Biochemist: The target is an NADPH-dependent FMN reductase-like domain-containing protein.

Target sequence: MKLHIITCSTRPGRIGPYVAKWFSEVAVQHGKFEVVPVDLAEFNLPVYDEPEHPIRQQYQHVHTKNWAASVSAADAYVFVTPEYNFGPPPSLLNALNYVYKEWNYKPAGIVSYGGISGGLRSAQILKQTLTTLKIMPMMEAVAIQNVSTLISEHKQFMPSEHHTSSAVTMLNELYKWAQALKTLR

Starting minibinder sequence: GPLTTSEALRWWLGEYRGVFALTKASIKAAGKEDDPDSIARVEFMEANIAEIERLIAEWEPKDEAARNS

In silico complex, binder last:
């Protein structure tokens, strides 16, 4: 089963790639999924520009078709996401809005990061959005408090033991849900 | 034991009903119950609930048969 680990921040100077690299390494070592790194920034999605409702899958733009193909290929997702002003980044909300059926009947984990909250406010808002897309958000998650203090001078995320333990717990649950939901697809 | 398809669907249905209740409450608070876009949103969410209920009914006996085989 393919796990897409999506770096959701797109701004210059973002730290999302360092967190996503760490999580990808944990997921490869965990060994239950074929790990596919996905960098949302590389898709160059403008603010939503499709004329038809995404449920019809009548995509006009190459960027939408490329994104739809990436989303469709996954059996499960992990969203590696910051918290911007208590919420998910606009780039993530925009990407979620571009397609509909490609998301359906797939589980997702959230790796959130930020300041004192560890991105938990963003993660909670995101779960409601994911549920409306028929994505099954896991209760098990990773929340990284004060993430800027955990980035080394060599651009590496430096986890604590509880970060790695939480990641393994989430991956175990995600695998069970991915197996159960794949029967519907 | 492994999570069954019908167990996953039942959990998801519980979550979706929660989001549906929030959607209806927001429409009511805004006074938009007669708005065509609000009506369409409610109908779309009702159809999703009905489809998941149908899938649960389809998969429960399959999951039980697999357990007993």
């Amino acid at each position: 089963m393919k796990l897409h680990i999506i770096t959701c921040s797109t701004r210059p100077g973002r730290i999302g790639p360092y967190v996503a690299k760490w999580f990808s390494e944990v997921a490869v070592q965990h060994g239950k999924f074929e790990v596919v790194p996905v960098d949302l920034a590389e898709f160059n999605l403008p603010v939503y520009d499709e004329p038809e409702h995404p449920i019809r899958q009548q995509y006009q733009h190459v960027h939408t078709k490329n994104w739809a193909a990436s989303v469709s290929a996954a059996d499960a997702y992990v969203f590696v996401t910051p918290e911007y002003n208590f919420g998910p980044p606009p780039s993530l909300l925009n990407a979620l809005n571009y397609v509909y059926k490609e998301w359906n009947y797939k589980p997702a984990g959230i790796v959130s990061y930020g300041g004192i909250s560890g991105g938990l406010r963003s993660a909670q808002i995101l779960k409601q959005t994911l549920t409306t897309l028929k994505i099954m958000p896991m209760m098990e998650a990773v929340a990284i408090q004060n993430v800027s203090t955990l980035i080394s001078e060599h651009k590496q995320f430096m986890p604590s033991e509880h970060h790695t333990s939480s990641a393994v717990t989430m991956l175990n649950e995600l695998y069970k849900w991915a197996q159960a939901l794949k029967t519907l697809r | 034991g492994p999570l069954t398809t019908s167990e996953a669907l039942r959990w998801w249905l519980g979550e979706y009903r929660g989001v549906f209740a929030l959607t209806k409450a927001s429409i009511k608070a805004a006074g938009k119950e007669d708005d065509p876009d609000s009506i369409a949103r409610v109908e779309f969410m009702e159809a999703n609930i009905a489809e998941i209920e149908r899938l649960i009914a389809e998969w429960e006996p399959k999951d039980e048969a697999a357990r007993n085989s």

Structural biologist: All structures and binding effects here are a prediction model's presumably reasonable guesses, and none has been measured.

Biochemist: The first trial puts Y16→P in the binder's first helix and I52→V in its second. What happens?

Structural biologist: The pair badly underperforms the starting design in silico. Binder Y16 originally rests against target T131, while I52 has no consistent partner; the variant cannot be placed reliably on the target. Proline lacks the amide hydrogen that a helix relies on, so it is the likelier culprit, though the substitutions are not separated. The starting design remains the template, meaning the best so far, on which each trial builds.

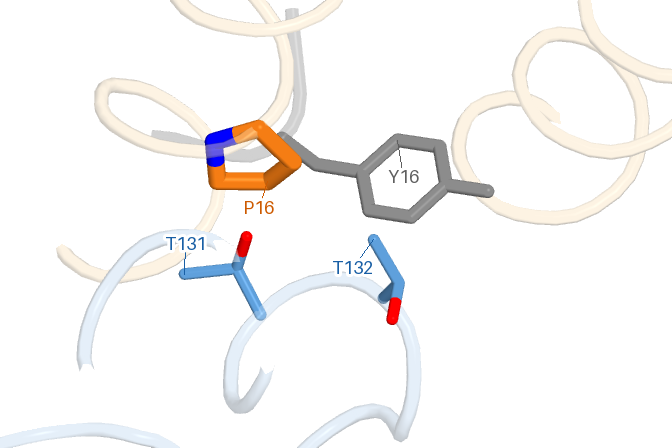
Binder Y16→P near target T131 and T132, with the old side chain gray, the new one orange and target residues blue, as in all close-ups. These views use one predicted model apiece and draw its polar contacts as dashes; the text follows the consensus of the predictions, so the two can differ.

Biochemist: What about F44→N with E51→F, both in the second helix?

Structural biologist: This variant also underperforms in silico by a wide margin. In the template, binder F44 lies against target I55 and Y100, and E51 only grazes target Y105. Afterwards, no dependable binding arrangement is predicted. Small, polar asparagine probably cannot cover the hydrophobic patch as the ring does, although the added bulk at 51 could also be responsible.

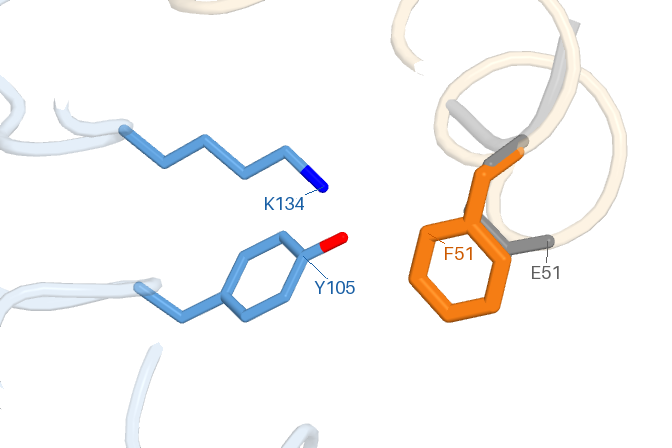
Binder E51→F near target Y105 and K134, with the variant laid onto the earlier design's pose.

Biochemist: And L3→P alone, in the binder's opening loop?

Structural biologist: It underperforms the template in silico. Leucine sits against target W177 and A180, whereas with proline the binder's placement becomes uncertain. Proline has less reach and restricts the backbone, so I infer that this loop contributes a useful hydrophobic contact that proline cannot maintain.

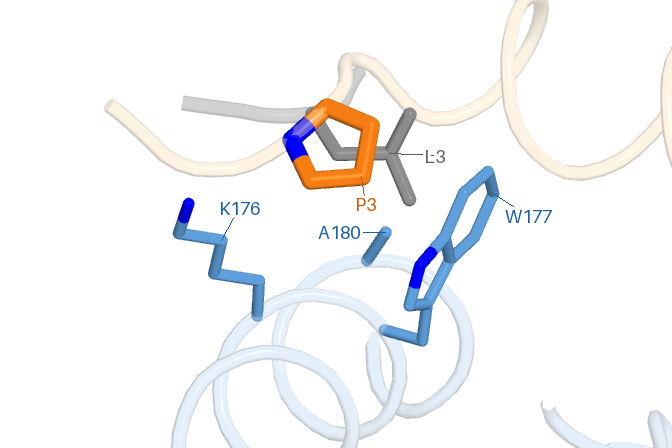
Binder L3→P beside target K176, W177 and A180.

Biochemist: How does W11→I fare in the first helix?

Structural biologist: In silico it outperforms the template and takes its place. Isoleucine keeps the contact that tryptophan makes with target W177, and binder E15 now leans on target M136. A large ring is evidently unnecessary here. The more compact hydrophobic side chain may let the helix settle better against the target.

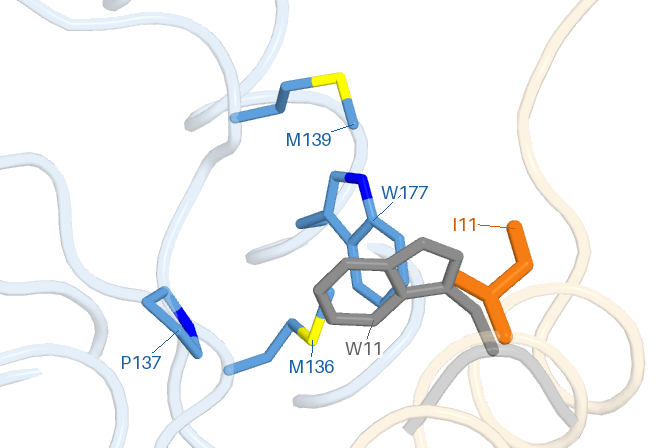
Binder W11→I among target M136, P137, M139 and W177.

Biochemist: With I11 carried forward, what does G1→S do at the binder's tip?

Structural biologist: It is about level with the template in silico. Glycine and serine alike merely brush target K176, as one might expect at a flexible chain end. Binder W12 picks up a contact with target I135, but without apparent benefit, so G1 stays.

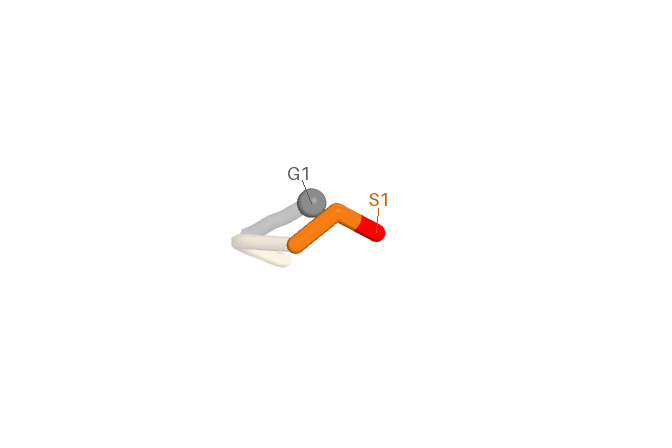
Binder G1→S, with no target residue close enough to be drawn.

Biochemist: The next trial combines I11→F and F44→M, one in each helix.

Structural biologist: That combination underperforms in silico. Phenylalanine at 11 still meets target W177, but methionine at 44 no longer holds against target I55 and Y100. Binder L3 also loses touch with target K176, and binder E15 with target M136. Returning a ring to 11 may undo the closer fit, but this pair alone cannot tell us how the cost divides.

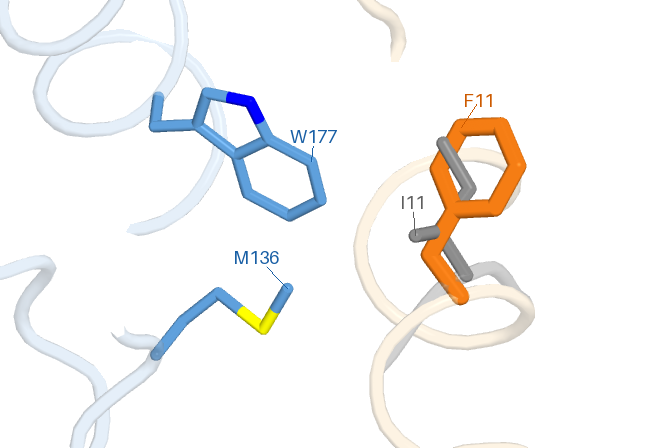
Binder I11→F beside target M136 and W177.

Biochemist: Suppose the loop takes L3→F and the first helix Y16→K?

Structural biologist: Together they heavily underperform the template in silico. Binder L3 normally nestles against target K176, W177 and A180, and Y16 against target T131; the variant has no trustworthy position on the target. Phenylalanine may be the wrong shape for leucine's niche, or lysine may be a poor, charged replacement for tyrosine's broad face. Either could account for it.

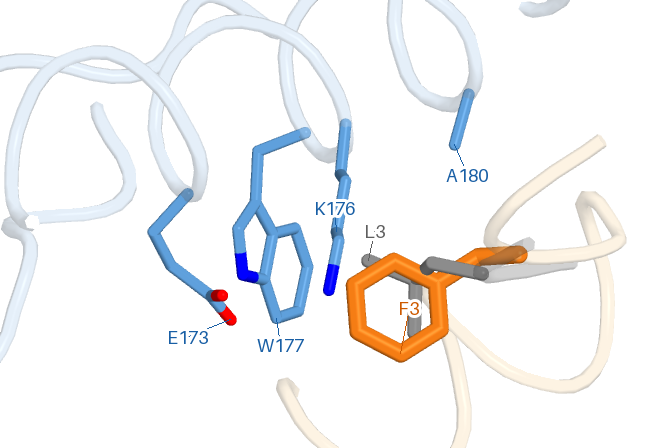
Binder L3→F near target E173, K176, W177 and A180.

Biochemist: What does F44→M do by itself?

Structural biologist: Alone, it still underperforms in silico. The contacts of binder F44 with target I55 and Y100 disappear again, so this substitution could explain the earlier pair's decline without help from I11→F. Methionine is hydrophobic but flexible. Taken with the asparagine variant, that suggests this patch prefers a flat, rigid ring.

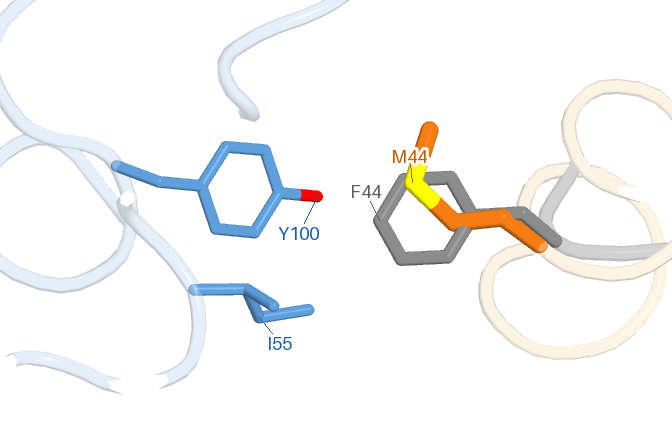
Binder F44→M beside target I55 and Y100.

Biochemist: And I11→V in the first helix with L55→M in the second?

Structural biologist: The template stays, as this pair underperforms it in silico. Binder residue 11 still touches target W177, and binder residue 55 still touches target Y105. However, binder T5 loses its hydrogen bond to the backbone of target A180. A shorter valine or a more flexible methionine might shift the binder's seating, but I cannot assign the effect to either.

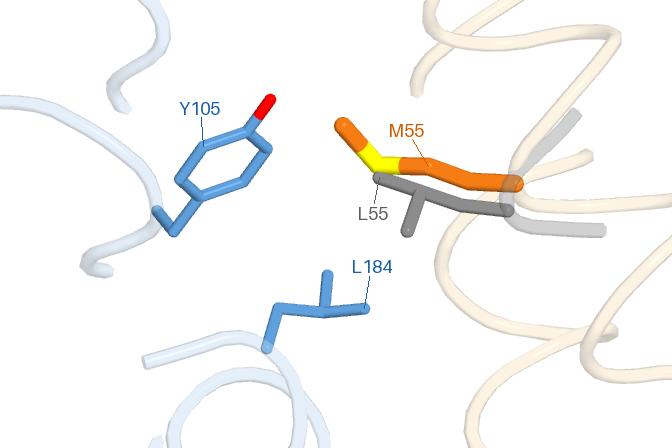
Binder L55→M near target Y105 and L184.

Biochemist: How about A8→T and W12→I, a turn apart in the first helix?

Structural biologist: They underperform severely in silico. In the template, binder A8 tucks against target W177, and W12 spans target Y105, K134 and M136. The variant yields no reliable complex. Both new side chains branch right beside the backbone, which suits helices less well and can crowd a close interface. Threonine also brings a hydroxyl to a hydrophobic spot.

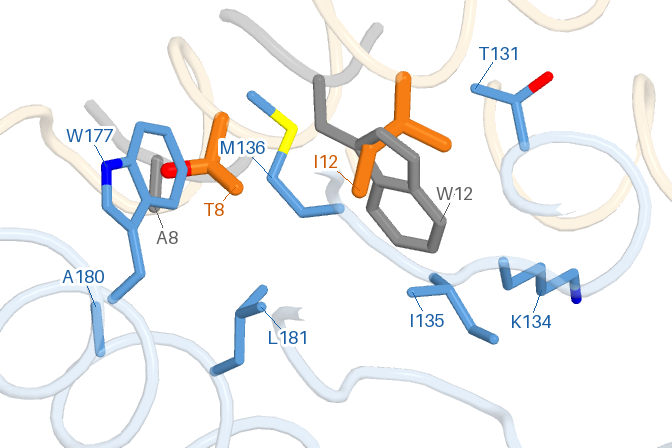
Binder W12→I and A8→T among target T131, K134, I135, M136, W177, A180 and L181.

Biochemist: Then comes T4→S in the loop, together with A8→R.

Structural biologist: In silico, this one greatly underperforms the template. Binder T4 only skims target A180, while A8 sits directly against target W177; with the substitutions, the predicted docking is unreliable. Serine is a mild change, so I suspect the long, charged arginine, placed where a methyl group fits. That remains an inference from a pair.

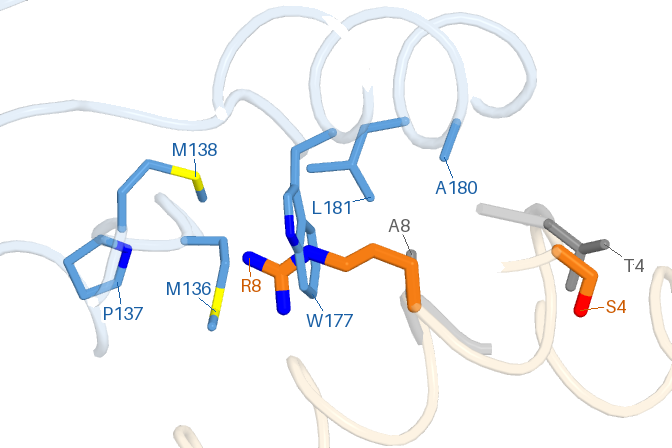
Binder A8→R and T4→S near target M136, P137, M138, W177, A180 and L181, with the variant laid onto the earlier design's pose.

Biochemist: What about K28→R, farther along the first helix?

Structural biologist: It roughly matches the template in silico and is not kept. Neither lysine nor arginine makes lasting contact with the target. Preserving a positive charge outside the interface would be expected to change little.

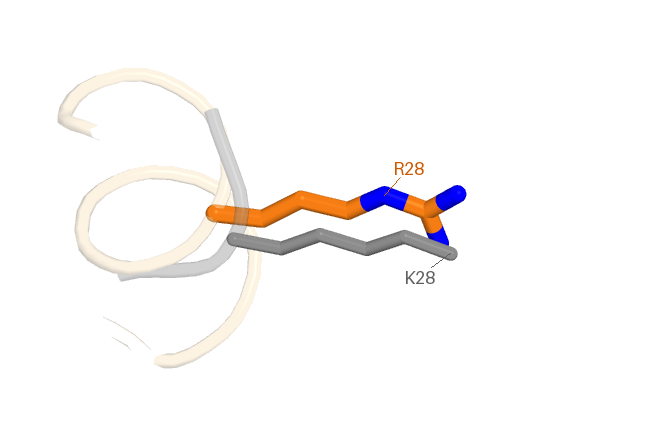
Binder K28→R, with no target residue near enough to be shown.

Biochemist: And the first-helix neighbours A8→V and L9→R?

Structural biologist: These underperform the template sharply in silico. Binder A8 meets target W177 and binder L9 meets target L184 before the change, and afterwards the binder has no convincing placement. Arginine puts a charge against a hydrophobic partner, and valine adds bulk at 8. Every enlargement of A8 has accompanied a large decline, suggesting limited room, though always alongside another substitution.

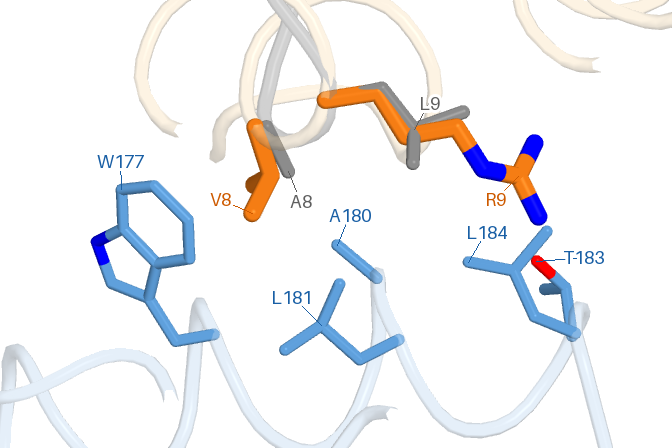
Binder A8→V and L9→R near target W177, A180, L181, T183 and L184, with the variant laid onto the earlier design's pose.

Biochemist: What comes of R10→Q with W12→L, also in the first helix?

Structural biologist: This pair outperforms the template by a large margin in silico, and both substitutions are carried forward. Binder residue 10 has no regular target partner in either form. Leucine at 12 gives up tryptophan's contact with target K134 but keeps Y105 and M136. Around it, binder A8 now reaches target L181, binder L9 reaches target Y105, and binder I11 reaches target M136.

Removing the bulky ring plausibly lets the helix lie closer, although a contribution from glutamine cannot be excluded. Leucine branches farther from the backbone than isoleucine and favors helices more, which might explain the contrast with the W12→I variant. That variant also carried A8→T, however.

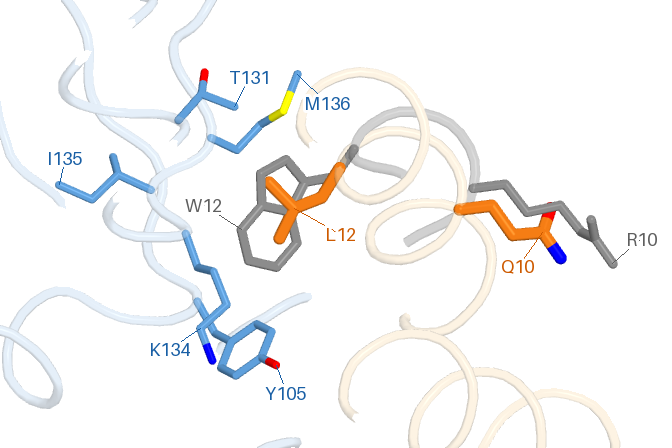
Binder W12→L and R10→Q, shown with target Y105, T131, K134, I135 and M136.

Biochemist: On that template, how do E51→Q and W59→Q fare in the second helix?

Structural biologist: They underperform it in silico. Binder E51 now lies against target Y105, hydrogen-bonds to it, and forms a salt bridge with target K134. Glutamine keeps the Y105 interactions but offers K134 only a neutral hydrogen bond. At binder position 59, glutamine still touches target L184 but loses tryptophan's contact with T183. Binder T5 gains a contact with target A180, evidently too little to compensate. The lost charge pairing, the smaller hydrophobic surface or both may be responsible.

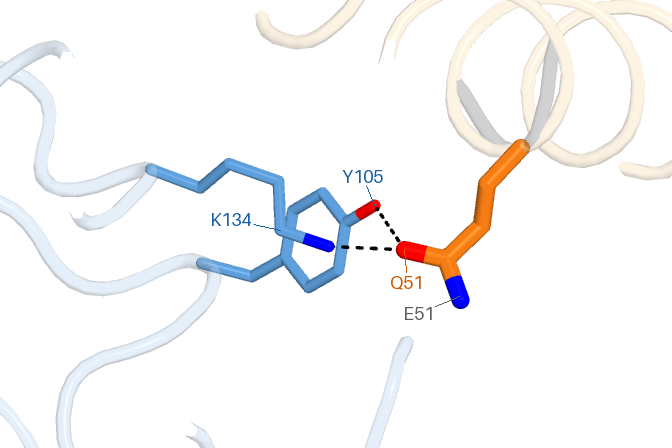
Binder E51→Q beside target Y105 and K134.

Biochemist: And I11→L with I52→V, one in each helix?

Structural biologist: In silico the pair underperforms, leaving the template unchanged. Leucine at binder position 11 retains target W177 but loses M136. Valine at 52 retains target Y105 but loses K134, and binder E51 no longer lies snugly against Y105. Even these conservative changes in branching and length seem to loosen the fit, though their effects are not separated.

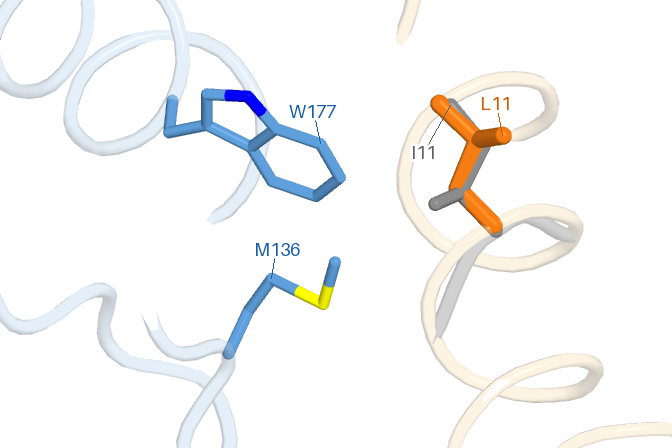
Binder I11→L beside target M136 and W177.

Biochemist: Which design is best overall?

Structural biologist: The one carrying R10→Q, W11→I and W12→L. It far outperforms the starting design in silico, and its interface is predicted with confidence.

Final sequence: GPLTTSEALQILLGEYRGVFALTKASIKAAGKEDDPDSIARVEFMEANIAEIERLIAEWEPKDEAARNS

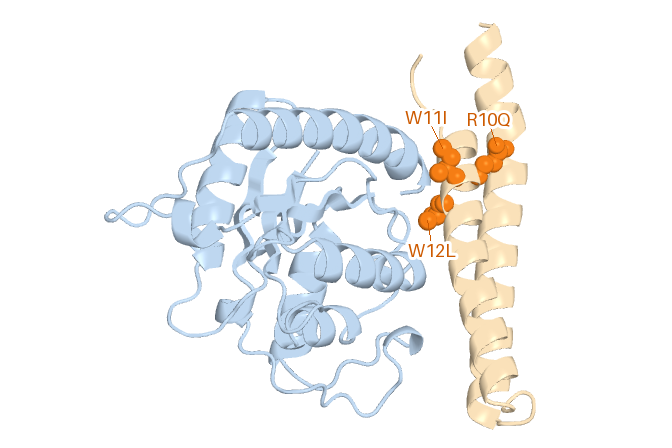
The whole final complex, with the target pale blue, the binder pale orange and the side chains that differ from the start as orange spheres.

Biochemist: What does this target want from a binder?

Structural biologist: The predictions favor a close hydrophobic fit against target M136, W177, A180, L181 and L184. The binder supplies it with leucines at 3 and 9, a small alanine at 8, and isoleucine at 11 and leucine at 12 in place of tryptophans. Binder T5 adds hydrogen bonds to target T183 and the A180 backbone, while binder Y16 and V19 cover target T131.

In the second helix, they favor phenylalanine at 44 against target I55 and Y100. Binder I52 and L55 provide aliphatic contacts with target Y105, and binder W59 covers target T183 and L184. Target K134 is met by a hydrogen bond from binder N48 and a negative charge from binder E51.

The clearest things to avoid in the binder are proline at 3 and methionine at 44, each unfavorable alone. Paired substitutions also caution against enlarging A8, putting a charge at 9, replacing Y16 with proline or lysine, and making both 51 and 59 glutamine. The mild changes at 1 and 28 make little predicted difference.